The target is a PUA domain-containing protein from Archaea.

Target sequence: MDEELRRIRAIAEYQFGNGAGLALFPDDARIVHSRNTGRIRHIYLGSTLLATFRPNDGVFTLTIAAAKRLIADISDLAYTVTVREEVAEFISKGKNVFAKHVLSAGEKIRPGDEVIILTKAEVIGVGKALLLSEEMKAFKIGVAVKTRRGAETDA

Starting design, an 85-residue minibinder and the first reference: MSRRERIRELLDELERLIDEVPSERVRERFRREWEKVRRAFEDGGDALAAARAFIVADKEERPVVASRAQPLVVVDLKLELEALQ

This is the structural model for those sequences.
Amino acid sequence: MDEELRRIRAIAEYQFGNGAGLALFPDDARIVHSRNTGRIRHIYLGSTLLATFRPNDGVFTLTIAAAKRLIADISDLAYTVTVREEVAEFISKGKNVFAKHVLSAGEKIRPGDEVIILTKAEVIGVGKALLLSEEMKAFKIGVAVKTRRGAETDA
Amino acid sequence: MSRRERIRELLDELERLIDEVPSERVRERFRREWEKVRRAFEDGGDALAAARAFIVADKEERPVVASRAQPLVVVDLKLELEALQ
Repeated sequence: MDEELRRIRAIAEYQFGNGAGLALFPDDARIVHSRNTGRIRHIYLGSTLLATFRPNDGVFTLTIAAAKRLIADISDLAYTVTVREEVAEFISKGKNVFAKHVLSAGEKIRPGDEVIILTKAEVIGVGKALLLSEEMKAFKIGVAVKTRRGAETDA
Repeated sequence: MSRRERIRELLDELERLIDEVPSERVRERFRREWEKVRRAFEDGGDALAAARAFIVADKEERPVVASRAQPLVVVDLKLELEALQ
């Protein structure tokens, strides 16, 4: 196995838990490095971007395609935020998730985590959690997830 | 470079990153877990189990750590320890 492939899979396992490495990065995943630093920058499957490596955090941000791979392969993925259906179109277009929108959130979520935003188990976005799981469920005001990509905007 | 020498380099780098953690409580916790990894590695114990415990501690403290160990160093250490076994 390619050493770099093992490495990115291990980062995914650290970030998202067991099974995430293979779910995100199959054997034919293609690693693109930064021209300036030589460090890992983007991971593709064919022409489809799956993930971008954030050097300051040492973890990945996901595309909608990658999020769908995780949801399909991992039945109890901890890094999900489920929202009310009436805000689904809003979130799919890239708008933020407010705490009042949240129906459930994975217990392990902490501020800064990359999370997958769901409605009825469908992926509608990905972004950065701004609250702890309990805060998302308890707060009536404030942004719970800063959406980075909505499902309609990531085409 | 040998695998054992690479592991020592990663442990040294992790120690330097731990020293930069501003919170005394978190720094002390990380130092204790780091020492378990180093001791197990040098003494032929279960260094991989100790490294996994360090990862748990690191993830638990993420929200409170303003300056912290990069996950890449910890992940690389775990991979090298796995390959050593």

Both the complexes and the binding outcomes described here are computed from models, not measured in the laboratory.

## Variant 1: I55K and D76V

Two binder positions change together. Ile55, in the binder's third helix, packs its nonpolar side chain on the target's Tyr14, a helix residue. Asp76, in the binder's fourth helix, forms a salt bridge with the target's Arg7. I55K puts a positive charge where there was a greasy side chain, and D76V removes a negative charge.

Predicted summary for I55K with D76V: a large setback. The reference stays as it was. The model finds no dependable placement for this variant, so its new contacts cannot be read. Losing the charge partner of Arg7 probably hurts, but the two mutations are not separated here, and neither can be blamed alone.

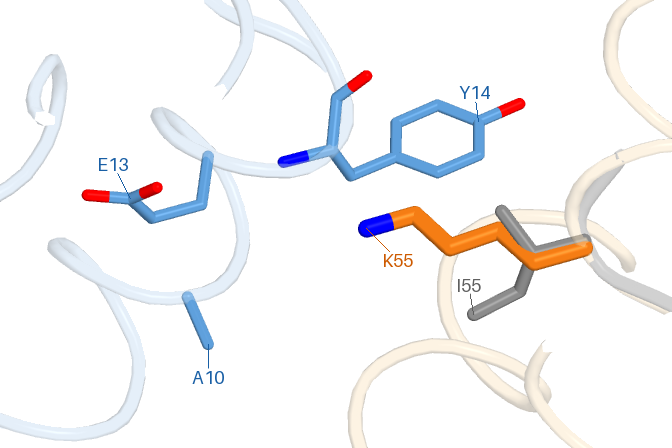
Close-up of I55K laid onto the earlier design's pose, with the old side chain in gray, the new one in orange, and the target's Ala10, Glu13 and Tyr14 in blue. These views use one predicted model apiece and draw its polar contacts as dashes; the text counts only contacts that most of the models share.

## Variant 2: K59F and E60Q

These neighbors sit near the end of the binder's third helix. Lys59 is busy: its side chain hydrogen-bonds to the backbone of the target's Tyr14, packs on that same residue, and hydrogen-bonds to the target's Tyr79. Glu60 only grazes the target's Arg110. K59F trades a charged side chain for an aromatic one, while E60Q keeps a similar size but drops the charge.

Together, K59F and E60Q likely disfavor complex formation, and by a wide margin in the prediction. The reference is kept. Again the modelled pose is too uncertain to interpret. Phe has no polar group in its side chain, so it cannot replace the hydrogen bonds of Lys59, which is a plausible part of the loss. The pair was changed at once, however, so this remains an inference.

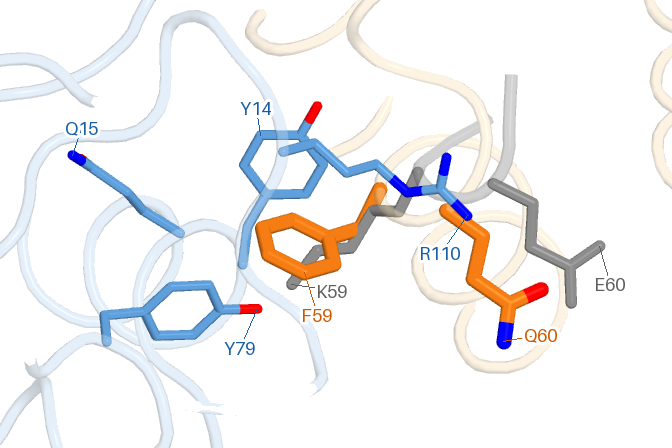
Close-up of K59F and E60Q, with the target's Tyr14, Gln15, Tyr79 and Arg110.

## Variant 3: I55E, R62K and V75M

Three binder residues change. Ile55 packs on the target's Tyr14, as before. Arg62, in the loop after the third helix, forms a salt bridge with the target's Asp113. Val75, in the fourth helix, packs on the target's Ala10, Ile11 and Tyr14. The mutations bring in a negative charge at 55, a shorter positive side chain at 62, and a longer, flexible nonpolar one at 75.

For the I55E, R62K and V75M variant, the interface with the target is predicted to bind far worse. The reference does not change. No reliable pose emerges, so the fate of each contact is unknown. I55E is the sharpest change in chemistry, putting charge in place of a nonpolar contact, but the result belongs to all three mutations together.

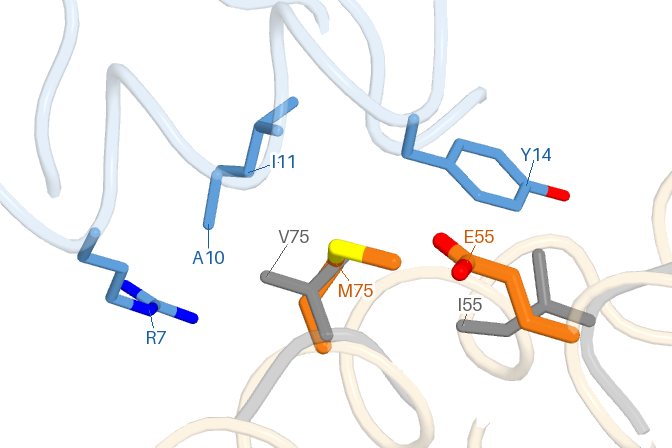
Close-up of V75M and I55E, with the target's Arg7, Ala10, Ile11 and Tyr14.

## Variant 4: R6Y

This single mutation is in the binder's first helix. The binder's own Arg6 (not to be confused with the target's Arg6) has no steady contact with the target. R6Y replaces a long, positively charged side chain with an aromatic, uncharged one.

Following R6Y, the binder–target complex shows strongly impaired binding in the prediction. The reference stays in place. The model offers no trustworthy pose, and since the original residue made no steady contact, the interface does not explain the size of this drop.

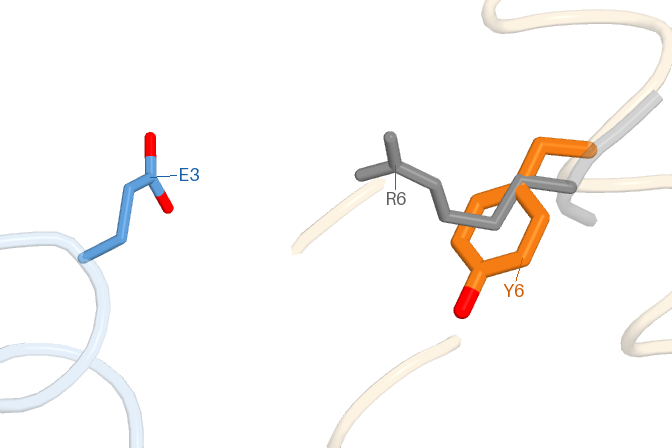
Close-up of R6Y, with the target's Glu3.

## Variant 5: E60F

Position 60 returns, this time alone. The binder's Glu60 lies at the edge of the interface and makes only slight contact with the target's Arg110. E60F swaps its negative charge for a large aromatic ring.

When E60F is applied, contact with the target should persist about unchanged. The reference is kept. Phe60 touches Arg110 as lightly as Glu60 did. A side chain with so little contact probably has little to lose, whatever its chemistry.

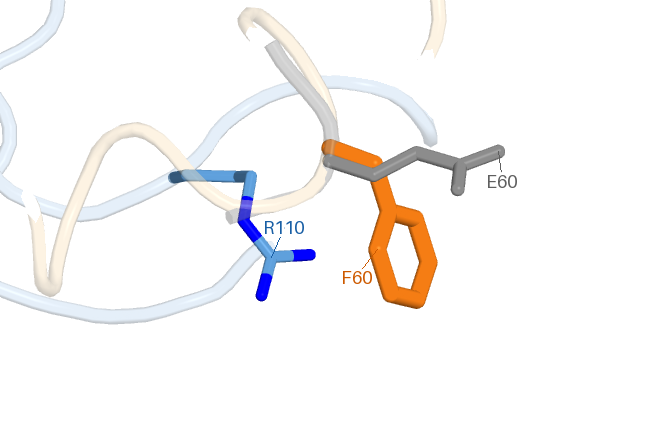
Close-up of E60F, with the target's Arg110.

## Variant 6: I55V and L72Q

The binder's Ile55 packs on the target's Tyr14, and Leu72, in the fourth helix, packs on the target's Arg7 and Ile11. I55V trims the side chain slightly and keeps it nonpolar. L72Q makes a nonpolar position polar.

The binder with I55V and L72Q roughly matches the reference in the prediction, so the reference stays. Val55 still packs on Tyr14. Gln72 leaves Ile11, hydrogen-bonds to Arg7, and packs on the target's Phe53 and Gly58. Elsewhere, the binder's Arg68 gains a salt bridge with the target's Asp57. The new polar contacts may offset the lost nonpolar one, though the pair cannot show what each mutation does alone.

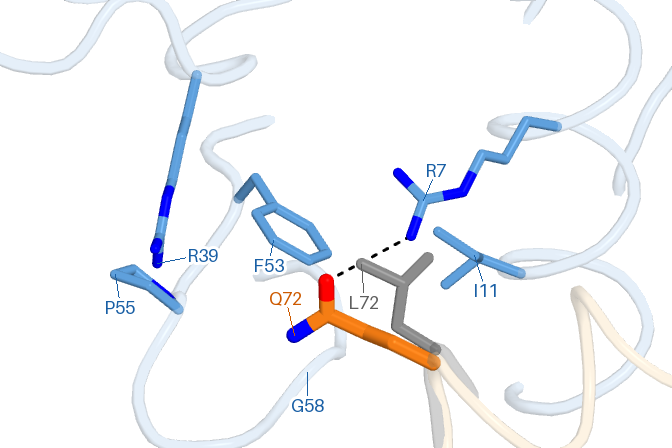
Close-up of L72Q, with the target's Arg7, Ile11, Arg39, Phe53, Pro55 and Gly58.

## Variant 7: E60I

The binder's Glu60, with its slight touch on the target's Arg110, is mutated once more. E60I installs a branched nonpolar side chain in place of the acid.

Predicted summary for E60I: an essentially neutral change. The reference remains. Ile60 brushes Arg110 much as Glu60 did. An acid, an aromatic ring and a branched aliphatic chain all give about the same predicted result here, which suggests that this side chain matters little.

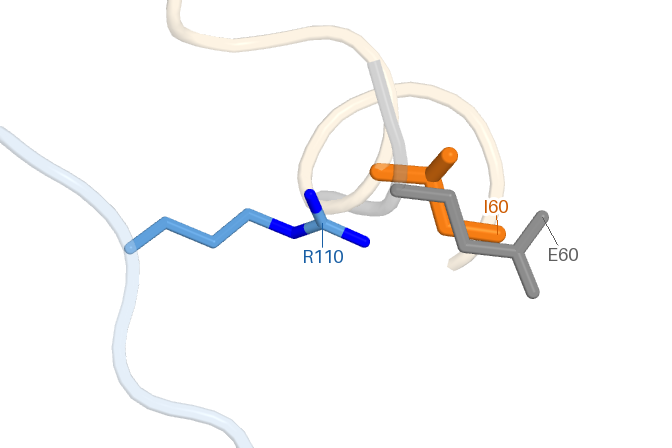
Close-up of E60I, with the target's Arg110.

## Variant 8: V75I

The binder's Val75 sits in the fourth helix and packs on three residues of a target helix: Ala10, Ile11 and Tyr14. V75I adds a single carbon to a side chain that stays nonpolar and branched.

V75I likely favors complex formation, with a large predicted gain. This variant becomes the new reference. Ile75 keeps all three contacts. In addition, the binder's Lys59 now hydrogen-bonds to the backbone of the target's Gln15, and the binder's Arg68 to the backbone of the target's Asn56. The slightly larger side chain probably fills the nonpolar contact better. Because V75I is the only mutation, the gain can be assigned to it.

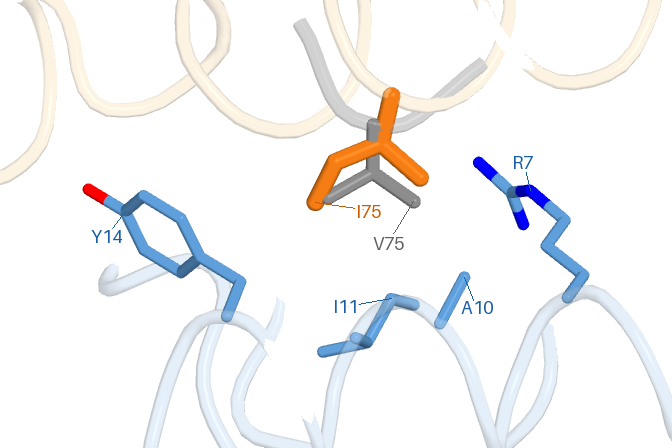
Close-up of V75I, with the target's Arg7, Ala10, Ile11 and Tyr14.

## Variant 9: D76E, L79R and E82D

All three mutations fall in the binder's fourth helix. Asp76 packs on the target's Arg7 and forms a salt bridge with it. Leu79 packs on the target's Arg7 and Ala10. Glu82 forms a salt bridge with the target's Arg6. D76E lengthens an acid, E82D shortens one, and L79R replaces a nonpolar side chain with a positive charge.

For the D76E, L79R and E82D variant, the interface with the target is predicted to bind far worse. The reference holds. The pose is not reliable enough to show new contacts. L79R sets a positive charge beside the target's arginines, and like charges repel, so it may contribute. The other two mutations keep their charge, but the variant does not isolate any of the three.

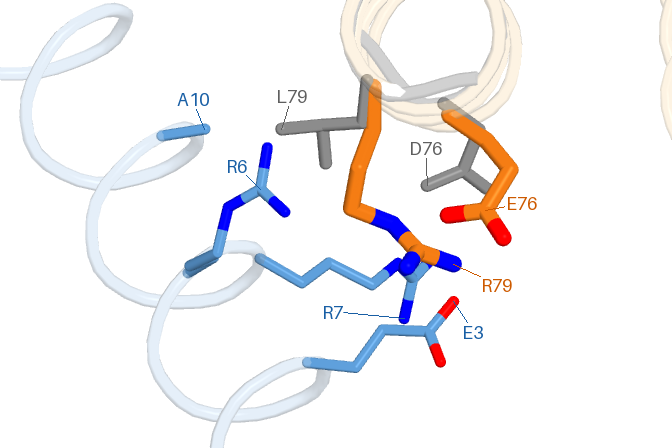
Close-up of L79R and D76E laid onto the earlier design's pose, with the target's Glu3, Arg6, Arg7 and Ala10.

## Variant 10: D76L

Now Asp76 changes alone. In the reference it both packs on the target's Arg7 and pairs with its charge. D76L keeps a side chain of moderate size but makes it nonpolar.

Following D76L, the binder–target complex shows severely impaired binding in the prediction. The reference is unchanged. Leu76 still packs on Arg7, but the salt bridge is gone. The likely reason is that packing alone does not make up for the missing negative charge.

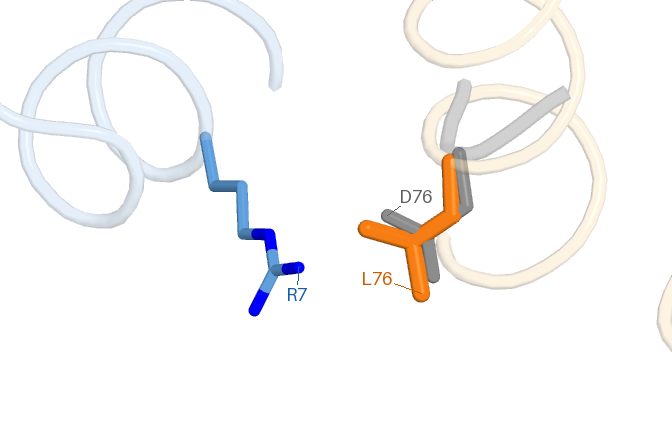
Close-up of D76L, with the target's Arg7.

## Variant 11: K36R and D58V

The binder's Lys36, in the second helix, has no steady contact with the target. Asp58, in the third helix, hydrogen-bonds to the target's Tyr14. K36R preserves the positive charge, while D58V exchanges an acid for a small nonpolar side chain.

When K36R and D58V are applied, contact with the target should strengthen, a plain improvement in the prediction. This variant becomes the reference. The contacts alone would not have suggested it: Val58 only grazes Tyr14, Arg36 still touches nothing steadily, and Arg68 loses its hydrogen bond to the backbone of Asn56. A nonpolar residue may suit the face of Tyr14 better than an acid does, but K36R came along, so the credit stays shared.

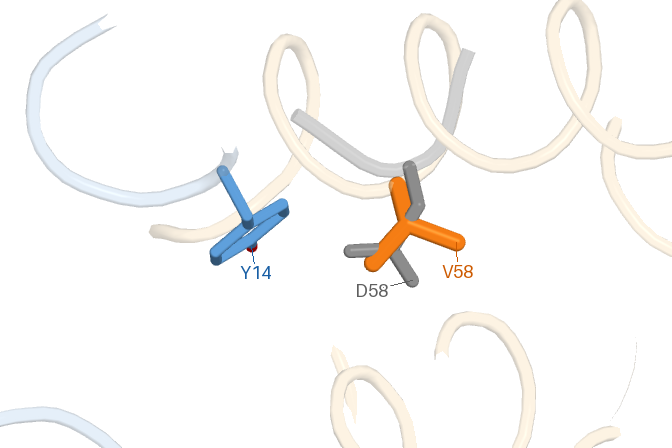
Close-up of D58V, with the target's Tyr14.

## Variant 12: G45D

Gly45 lies in a binder loop with no steady contact to the target. G45D adds a negatively charged side chain where there was none.

The binder with G45D performs about the same as the reference in the prediction, and the reference stays. Asp45 makes no steady contact either, which fits a position away from the interface.

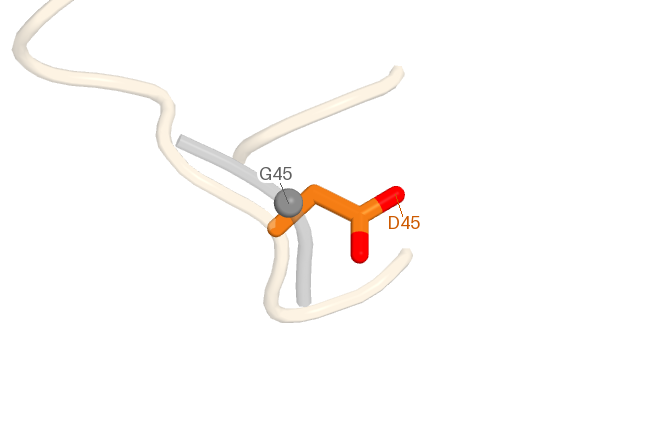
Close-up of G45D, with no target residue near enough to be drawn.

## Variant 13: R68K

The binder's Arg68, in the loop before the fourth helix, packs on the target's loop residues Asn56 and Asp57. R68K keeps the positive charge on a different side chain.

Predicted summary for R68K: a largely neutral change. The reference is retained. Lys68 packs on the same two residues, and the similar size and equal charge probably explain why so little shifts.

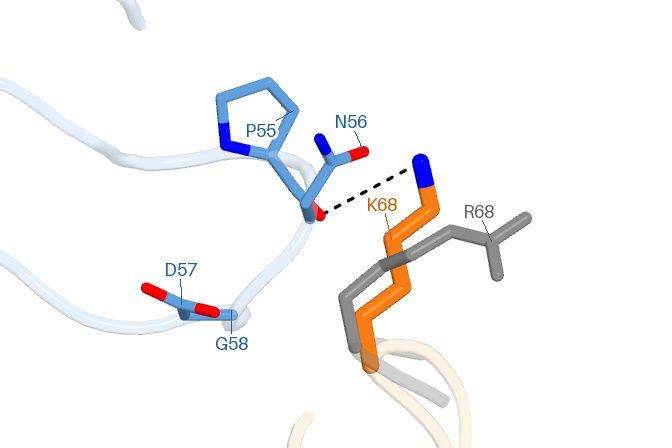
Close-up of R68K, with the target's Pro55, Asn56, Asp57 and Gly58.

## Variant 14: E20A, R68P and A69D

Glu20, in the binder's first helix, has no steady contact with the target. Arg68 packs on the target's Asn56 and Asp57. Ala69, at the start of the fourth helix, also lacks a steady contact. E20A removes a charge, R68P puts a rigid, uncharged residue in the loop, and A69D introduces an acid.

Together, E20A, R68P and A69D likely favor complex formation, a plain gain in the prediction. This variant becomes the reference. Pro68 still packs on Asn56 but no longer on Asp57. Asp69 forms a salt bridge with the target's Arg39, while the one between the binder's Glu82 and the target's Arg6 is lost. The new charge pair with Arg39 is a reasonable source of the gain, though the three mutations are not tested apart.

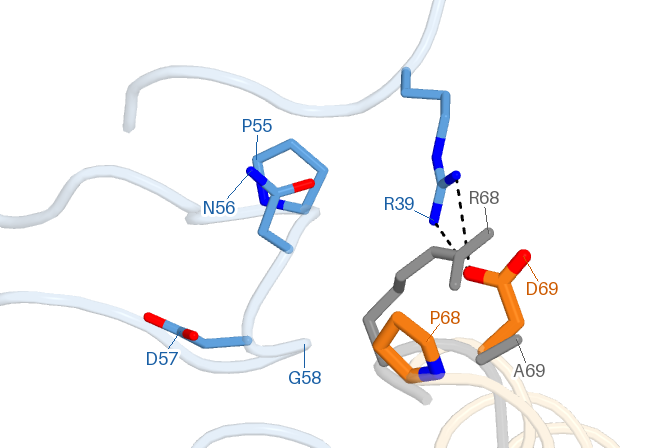
Close-up of R68P and A69D, with the target's Arg39, Pro55, Asn56, Asp57 and Gly58.

## Variant 15: V37T and L81N

Neither binder residue has a steady contact with the target. Val37 is in the second helix and Leu81 in the fourth. Both mutations replace a nonpolar side chain with a polar one.

For the V37T and L81N variant, the interface with the target is predicted to bind far worse. The reference stays. No dependable pose is available, and target contacts do not explain the loss. The added polarity might disturb the binder's own packing, but that is only a possibility.

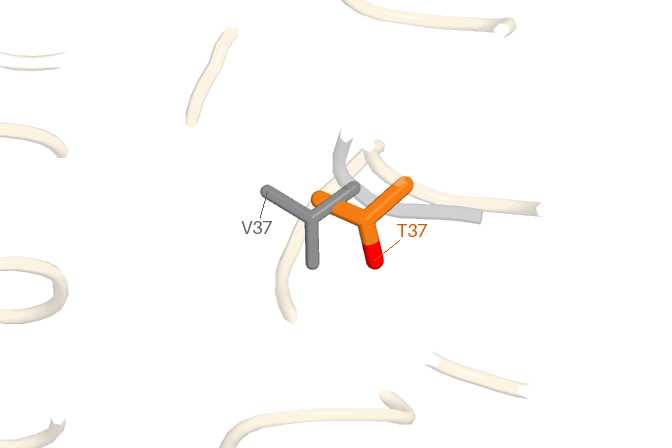
Close-up of V37T laid onto the earlier design's pose, with no target residue near enough to be drawn.

## Variant 16: I55R, K59S and D69P

Ile55 packs on the target's Tyr14. Lys59 packs there too, and hydrogen-bonds to the backbone of Tyr14 and Gln15 and to Tyr79. Asp69 holds its salt bridge with the target's Arg39. I55R adds a positive charge, K59S leaves a short polar side chain, and D69P removes the acid.

Following I55R, K59S and D69P, the binder–target complex shows greatly impaired binding in the prediction. The reference is not replaced. Arg55 still packs on Tyr14, but Ser59 hardly reaches it, and Pro69 has no steady contact. The backbone hydrogen bond from the binder's Glu60 to Arg110 also disappears, while the binder's Arg3 gains a salt bridge with the target's Glu3. Ser is probably too short to do the work of Lys, yet the loss belongs to the whole set.

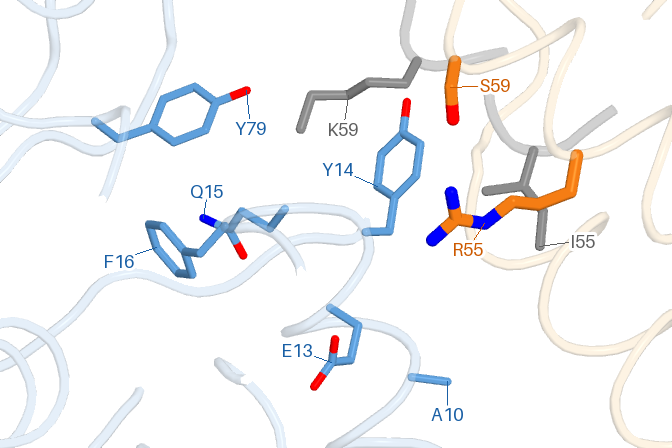
Close-up of K59S and I55R, with the target's Ala10, Glu13, Tyr14, Gln15, Phe16 and Tyr79.

## The best design

The last reference, the variant with E20A, R68P and A69D, is the best of the series. It also carries V75I, K36R and D58V, and is predicted to bind far better than the starting design.

Final sequence: MSRRERIRELLDELERLIDAVPSERVRERFRREWERVRRAFEDGGDALAAARAFIVAVKEERPVVASPDQPLVVIDLKLELEALQ

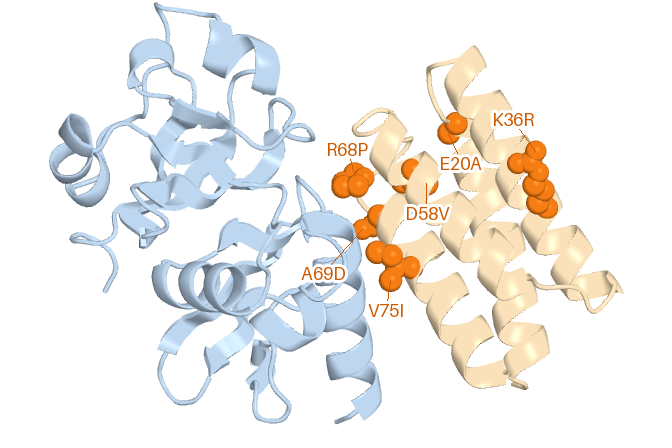
The whole final complex, with the target in pale blue, the binder in pale orange, and the side chains that differ from the start as orange spheres.

## What this target wants from a binder

The predictions favor a nonpolar patch against the target helix that carries Ala10, Ile11 and Tyr14. Position 75 gives the clearest lesson: Ile is much better than Val. Position 55 appears to want a branched nonpolar side chain. Ile and Val both serve, while Lys, Glu and Arg appear only in variants that fall far behind, always with other mutations. Val at 58 belongs to a favorable pair. Leu at 72 and 79 packs well in the final model; Gln at 72 is tolerated alongside I55V, and Arg at 79 appears only in a failing group.

Around that patch, charges should match. Asp76 opposite the target's Arg7 is the best-supported case, since Leu there is costly on its own. Asp69 facing Arg39 looks favorable, and Arg62 facing Asp113 looks worth keeping, but neither has been tested alone. Lys59 seems valuable for combining packing with hydrogen bonds; Phe and Ser there both occur in poor variants, again in company.

Positions 60 and 45 look forgiving, and 68 accepts Arg or Lys equally, with Pro part of a favorable set. What the predictions advise against is breaking the charge pair with Arg7, placing charge in the nonpolar patch, and assuming that residues without target contacts are free to change: R6Y alone is predicted to be very costly.